Side-chain substitutions in a nanobody against holo-[acyl-carrier-protein] synthase

The target was bacterial holo-[acyl-carrier-protein] synthase: MIEGIGIDLVSIRKIKKALCSHGERFYSRVFSEKERNVIEKIKCRNELKAMQKAAGYFAVKEAFLKSIGAGIFSLPLNKIATSNEESGQPLINIDEDTAYVINQKFKKALFSIKVSITHENDFACAIVVIQSLNKK

The starting nanobody, numbered sequentially along its chain: EVQLVESGGGVVQPGGSLRLSCVASRIGGGLFPMAWYRQTPGNQRDWLATILSSGFAGYADSVKGRFTVSRDNAKNTVYLQMNSLRPEDTALYYCRDIIFGYWGQGTLVTVSS

Folding the sequences together gives this model.
């Protein structure tokens, strides 16, 4: 059963400006260590692609917060992390505190989080779907 | 360095309405998730509402249905519309930048007859 869905659209230029203006303050407070490692690896070869990746990660975080609804917006953004499966498909990693919030919100013990990310022009877009694993 | 300035506080009768504003400057890259808090003397600051960059908002149960947060990204401004005010809503109201943790100076709201 789909318990929640969120979509978010993020300006790549806004993310680039935030990184340029605030540096480590923005970087470490928004992105997980794993996400930062990916961004840095890409940045060595292509700064535009690195900014697209960063904007995509940010879009996932806001889409996730939308998908779980009001009352939980105090969650640290760097604890809502995007990674990839071997297939290249993106997935969200969350900590136990965030998982607890989802369980309390939806009254479900088991859930899956699906994510898709795309880019066009100056925008990154992410959709997040919260799905219960129970038939009911 | 981010600077936040709240305004719109004042004295209002019970049942009245008030609209607070929070203007952000020096934010580089535009406005990000923002929150409203309030504080009564001798107490910690209480979270009231958070608004995402997109305008999607969440509220504490104590104010849900009475308070509405909104934003104007072009003006780097966040608003708190407070309706059906009660004497217990009397407090110093703060906006906060969620990412950087900066606070404004606060604006005082007094609800009294």
């Amino acid at each position: 059963m789909i318990e929640g869905i969120g979509i978010d659209l993020v300006s790549i230029r806004k993310i680039k400006k935030a990184l340029c203006s605030h540096g480590e303050r923005f970087y470490s407070r928004v992105f997980s260590e794993k996400e930062r490692n990916v961004i840095e690896k890409i940045k060595c070869r292509n700064e535009l692609k690195a900014m697209q990746k960063a904007a995509g990660y940010f879009a996932v975080k806001e889409a996730f917060l939308k998908s779980i609804g009001a009352g939980i917006f105090s969650l640290p953004l760097n604890k809502i992390a995007t990674s990839n499966e071997e297939s290249g498909q993106p997935l969200i990693n969350i900590d136990e505190d965030t998982a607890y919030v989802i369980n309390q919100k939806f009254k479900k013990a088991l859930f899956s989080i699906k994510v898709s990310i795309t880019h066009e022009n100056d925008f990154a877009c992410a959709i997040v779907v919260i799905q219960s694993l129970n038939k009911k | 360095e981010v600077q936040l300035v709240e305004s719109g506080g004042g004295v209002v009768q019970p049942g009245g309405s008030l609209r607070l504003s929070c203007v952000a400057s020096r934010i580089g890259g535009g406005l990000f998730p923002m929150a409203w808090y309030r504080q009564t003397p001798g107490n910690q600051r209480d979270w009231l509402a958070t608004i995402l960059s997109s305008g999607f908002a969440g509220y504490a149960d104590s104010v849900k249905g009475r308070f509405t947060v909104s934003r104007d990204n072009a003006k780097n401004t966040v608003y708190l519309q407070m309706n059906s005010l009660r004497p217990e809503d009397t407090a110093l109201y703060y906006c906060r930048d969620i990412i950087f943790g900066y606070w404004g100076q606060g604006t005082l709201v007094t609800v009294s007859s």

All structures and binding effects described here were computed, not measured.

1. Per the model, G58D probably lowered affinity a great deal. Binder Gly58, in CDR2, had grazed the target loop at Ala70, Gly71 and Phe73. The variant could not be placed reliably, so poor accommodation of a carboxylate there is only an inference. The starting design remained the incumbent.

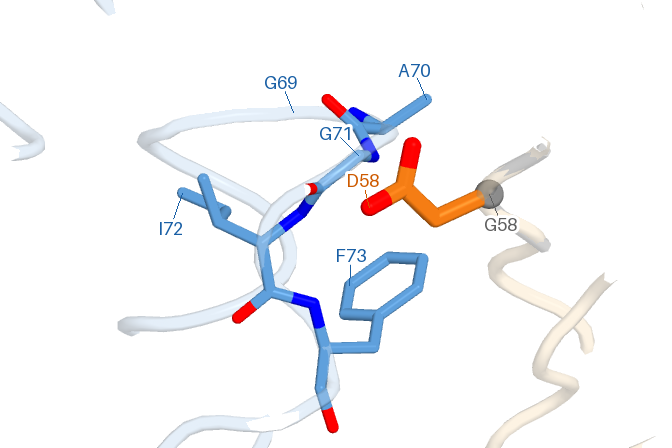
G58D laid onto the earlier pose by target Gly69 to Phe73, with the old side chain gray, the new orange and target residues blue. Only one of the repeated predictions is pictured each time, with dashes for its possible hydrogen bonds; a bond that most other predictions lack is treated as absent in the text.

2. For predicted binding, G55S was highly beneficial, and it was carried forward. Neither glycine nor serine at this CDR2 position made a steady target contact, although neighboring Phe56 gained one with target Ala70. Serine may have restrained the loop in a useful shape, but the contacts hardly account for so large a gain.

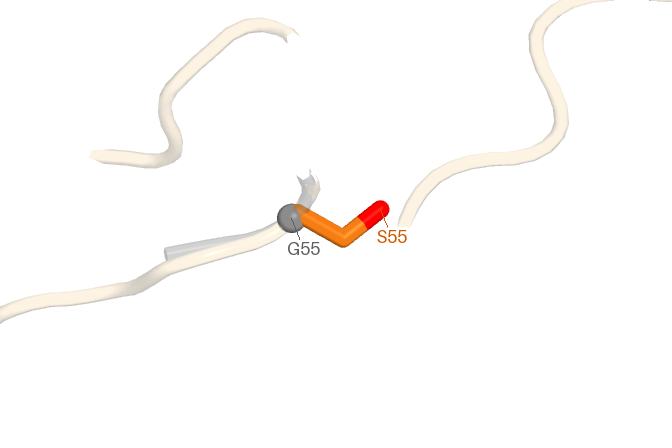
G55S, with no target residue close enough to draw.

3. After G28S and F56M, modelled binding moved sharply downward from the incumbent, and both were dropped. In CDR1, Ser28 kept glycine's backbone hydrogen bond to target His22 and added a bond to Ser21. In CDR2, Met56 retained target Lys66 but lost Gly69 and Ala70, while binder Ile99 traded target Leu77 for Phe58. Neither substitution could be blamed separately.

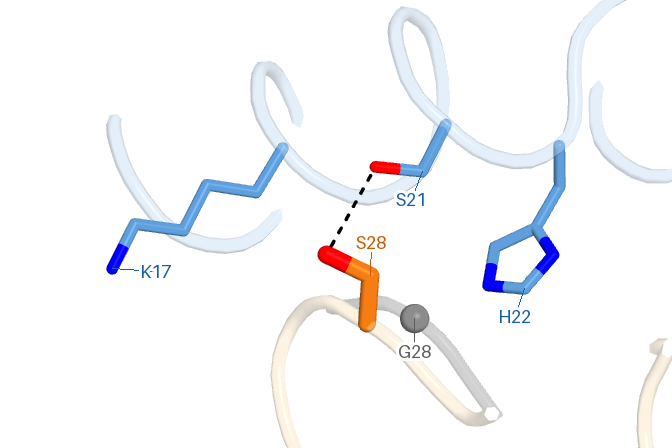
G28S beside target Lys17, Ser21 and His22.

4. S54L was a probable impairment and was not kept. Ser54 in CDR2 had hydrogen-bonded to target Lys66 and, through its backbone, to Glu62. Leucine exchanged both bonds for contact with target Leu9, suggesting that this charged patch suited a small polar residue better.

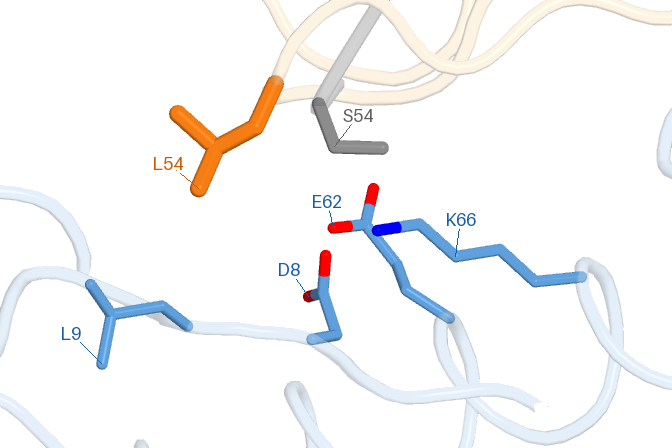
S54L among target Asp8, Leu9, Glu62 and Lys66.

5. With I27V and I98T, the binder's predicted hold loosened, and the incumbent stood. Position 27 in CDR1 only brushed target His22 either way. In CDR3, Ile98 had rested against target Phe73, whereas the smaller, polar threonine made no steady contact. Framework Trp47 picked up Phe73, but losing isoleucine's hydrophobic contact remained a plausible, unisolated cause.

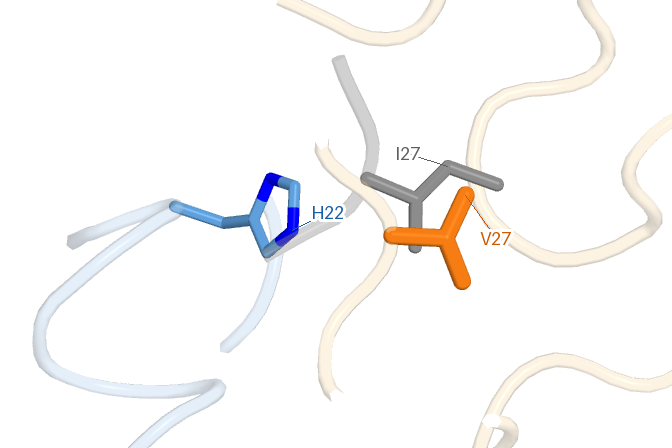
I27V near target His22.

6. Per the model, P33I with F100L probably boosted affinity, giving a new incumbent. Pro33 in CDR1 had scarcely reached target Glu62; isoleucine met the hydrophobic Leu77. In CDR3, Leu100 kept phenylalanine's contacts with target His22, Arg25 and Phe26, gave up Arg29, and added a backbone hydrogen bond to Arg25. Binder Ile99 also gained target Phe58. Better nonpolar packing may explain the gain, though the credit belongs to the pair.

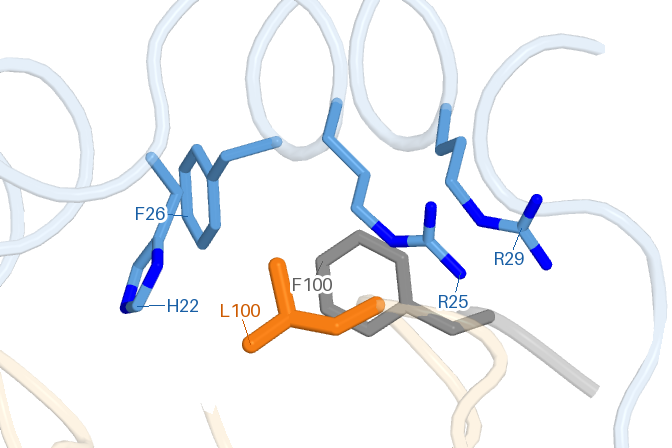
F100L against target His22, Arg25, Phe26 and Arg29.

7. F32S with S53F was very harmful to predicted binding, and both were discarded. Phe32 in CDR1 had nestled among target Lys14, Ile15, Ala18, Phe26 and Phe58, none of which serine held. The binder's backbone bonds from Gly28 to His22 and Leu31 to Lys14 also disappeared. In CDR2, Phe53 reached target Phe58 and kept the backbone bond to Glu62, but lacked serine's hydroxyl bond. Either loss could have mattered.

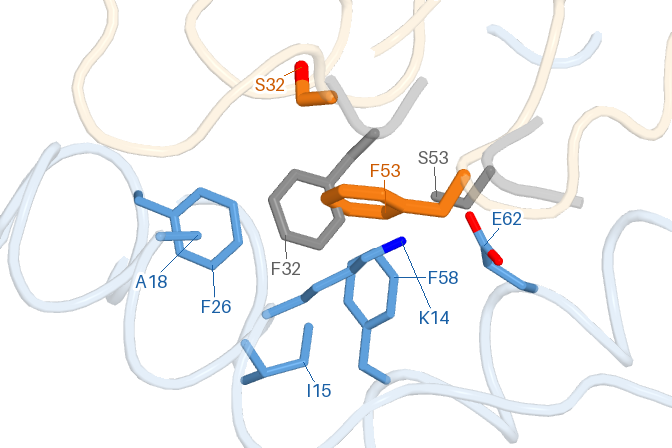
F32S and S53F with target Lys14, Ile15, Ala18, Phe26, Phe58 and Glu62.

8. Following S54H and Y102K, computed binding fell far below the incumbent's, and neither was retained. Binder Ser54 had bonded to target Lys66, while Tyr102 in CDR3 had both leaned on and hydrogen-bonded to Arg25. No trustworthy pose emerged. Histidine may have been too bulky, as leucine perhaps was, and lysine may have been repelled by the arginine.

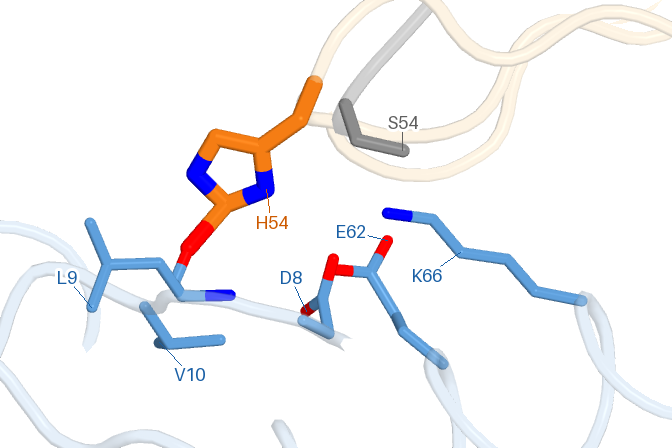
S54H near target Asp8, Leu9, Val10, Glu62 and Lys66.

9. F32D was a likely setback and was rejected. Aspartate lost all of phenylalanine's contacts, and the backbone bonds from binder Gly28 and Leu31 vanished again. Leu31 now lay against target Lys14, Ile15 and Phe58, apparently without compensating, and binder Ile99 lost Val30. This lone substitution supported the inference that the hollow between these target helices needs a large hydrophobic group.

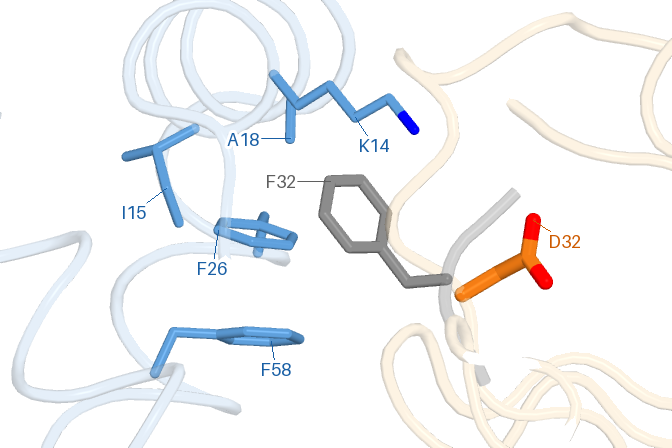
F32D by target Lys14, Ile15, Ala18, Phe26 and Phe58.

10. With I27T and L52R, the modelled grip weakened, leaving the incumbent in place. Binder Thr27 gained a backbone bond to target His22. In CDR2, Arg52 kept leucine's contact with target Leu65, lost Lys66, and formed a salt bridge with Glu62. However, binder Ser53 lost both bonds to that glutamate, and Ile33 lost Leu77. The new bridge may have cost more than it supplied, though its effect was not isolated.

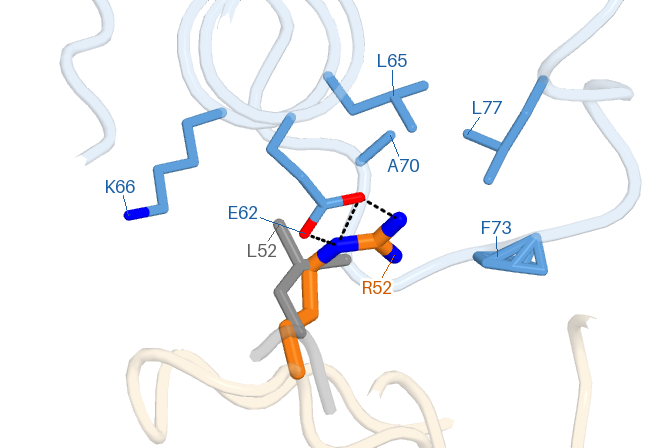
L52R among target Glu62, Leu65, Lys66, Ala70, Phe73 and Leu77.

11. Per the model, F56Y probably left affinity about the same, so Phe56 stayed. Tyrosine kept target Lys66 but lost Gly69 and Ala70. Those loop contacts therefore seemed dispensable, and their loss alone was unlikely to explain step 3.

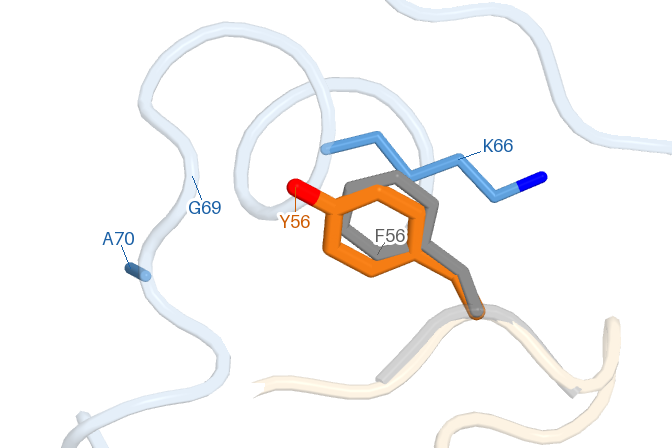
F56Y beside target Lys66, Gly69 and Ala70.

12. For predicted binding, I27L was inconsequential, and it was not adopted. Leucine, like isoleucine, only skimmed target His22, as suits a peripheral position. Binder Tyr102 lost its hydrogen bond to target Arg25 without evident cost.

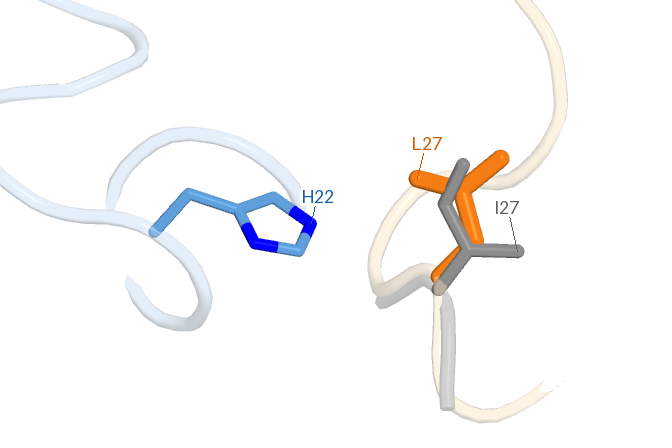
I27L near target His22.

13. Relative to the incumbent, modelled binding after G28W moved downward, and glycine stayed. Tryptophan lay against target Ser21 but forfeited the backbone bond to His22. Since the serine variant had kept that bond and also fared poorly, albeit with a second substitution, CDR1 may depend on glycine's compactness or backbone freedom here.

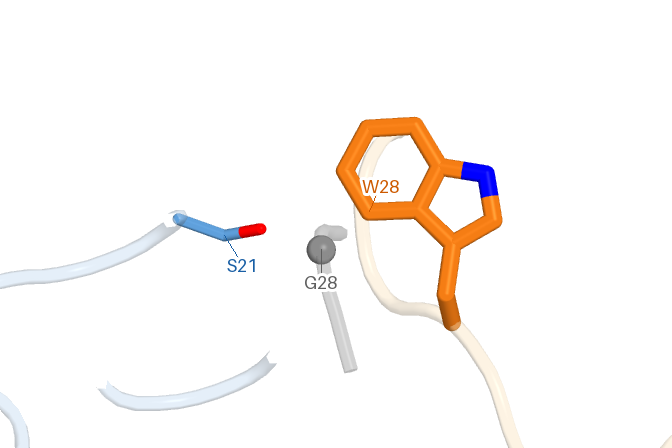
G28W by target Ser21, with the old binder laid onto the new pose.

14. G30K was a probable severe impairment and was dropped. Gly30 in CDR1 had made only glancing contact with target Lys14, and lysine brought a positive charge close to target Lys17. Repulsion may have contributed, but so may the loss of glycine in this loop.

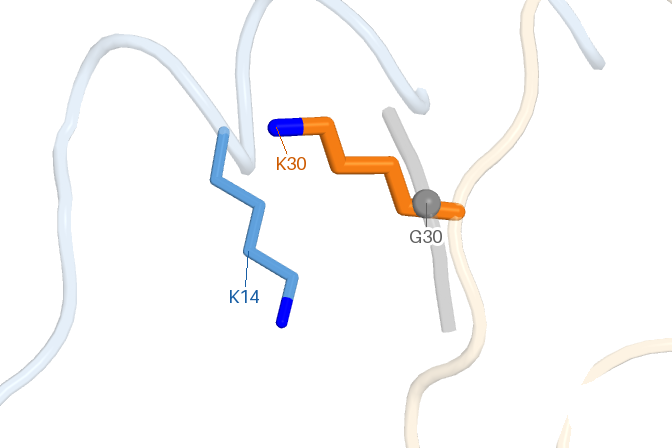
G30K near target Lys14.

15. With F56W, the predicted hold was essentially unchanged, as was the incumbent. Tryptophan covered target Lys66 and Gly69 but not Ala70, and binder Ile99 lost Leu77. All three aromatics at position 56 lay against Lys66, suggesting that a ring along the lysine's aliphatic stem sufficed.

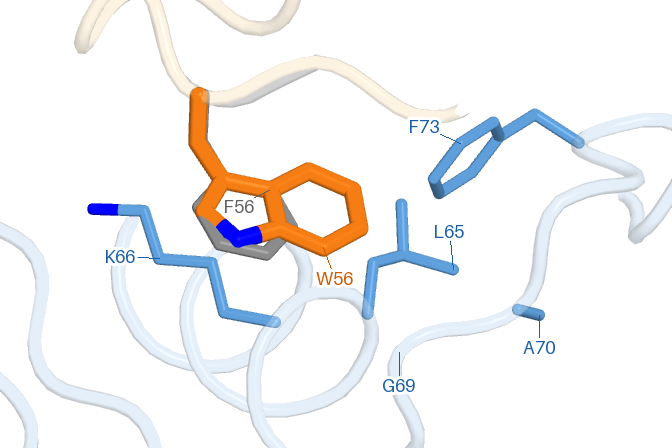
F56W with target Leu65, Lys66, Gly69, Ala70 and Phe73.

16. Per the model, G30E with I99Y probably reduced affinity greatly, and neither was kept. Tyr99 in CDR3 preserved isoleucine's contacts with target Phe26, Val30, Phe58 and Leu77 and its backbone bond to Arg29. Binder Glu30 touched target Lys14, but CDR1 lost its backbone bonds to His22 and Lys14, and Phe32 lost Ile15. Poor results with both charges at position 30 suggested a need for glycine, although tyrosine's bulk could also have hurt.

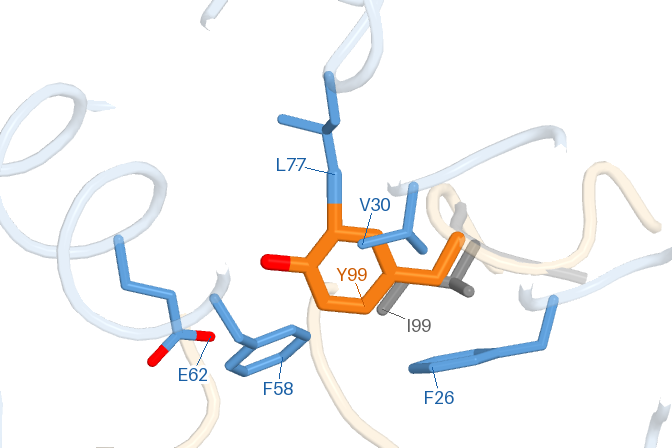
I99Y among target Phe26, Val30, Phe58, Glu62 and Leu77.

17. For computed binding, G101N made little difference and was not carried forward. Gly101 in CDR3 had been just within reach of target Arg25 and Arg29. Asparagine added a backbone hydrogen bond to Arg25, which apparently offered no net benefit.

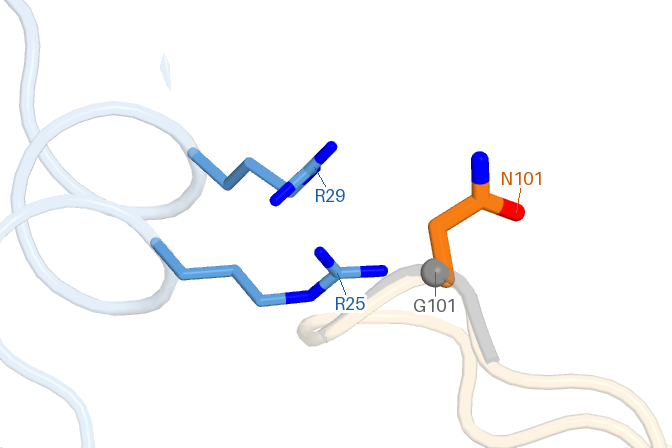
G101N beside target Arg25 and Arg29.

The best design was the incumbent from step 6, carrying P33I, G55S and F100L. It was predicted to bind far better than the start, with a confidently modelled interface.

Its sequence: EVQLVESGGGVVQPGGSLRLSCVASRIGGGLFIMAWYRQTPGNQRDWLATILSSSFAGYADSVKGRFTVSRDNAKNTVYLQMNSLRPEDTALYYCRDIILGYWGQGTLVTVSS

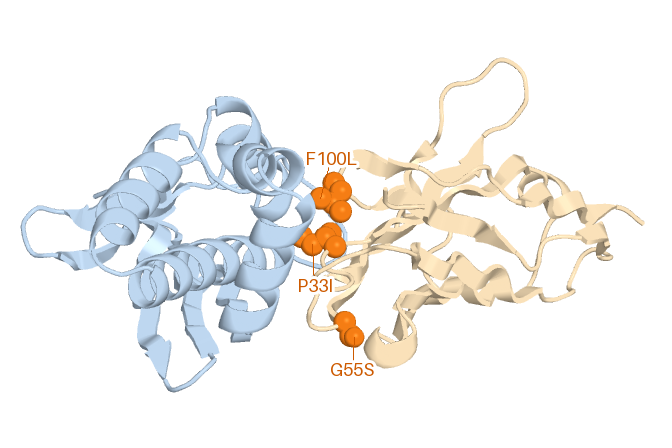
The final complex, with the target pale blue, the binder pale orange and side chains differing from the start as orange spheres.

The predictions favored hydrophobic side chains against the target's helices: binder Phe32 among Ile15, Ala18, Phe26 and Phe58, and Ile99 against Phe26, Val30, Phe58 and Leu77. They also favored, as a pair, Ile33 at Leu77 and Leu100 along His22, Arg25 and Phe26. Around target Glu62 and Lys66 they preferred small hydrogen-bonding serines at binder positions 53 and 54, flanked by Leu52 and any of the three aromatics at 56. Serine at 55 helped greatly without a steady contact of its own.

The predictions argued against a small polar or charged residue at binder position 32, bulk at 54, aspartate at 58, and replacing Gly28 or Gly30 in the loop whose backbone bonds to target His22 and Lys14. They gave reason for caution with positive charge near Lys17 or Arg25, and did not reliably reward an extra hydrogen bond or salt bridge, particularly where existing contacts were displaced.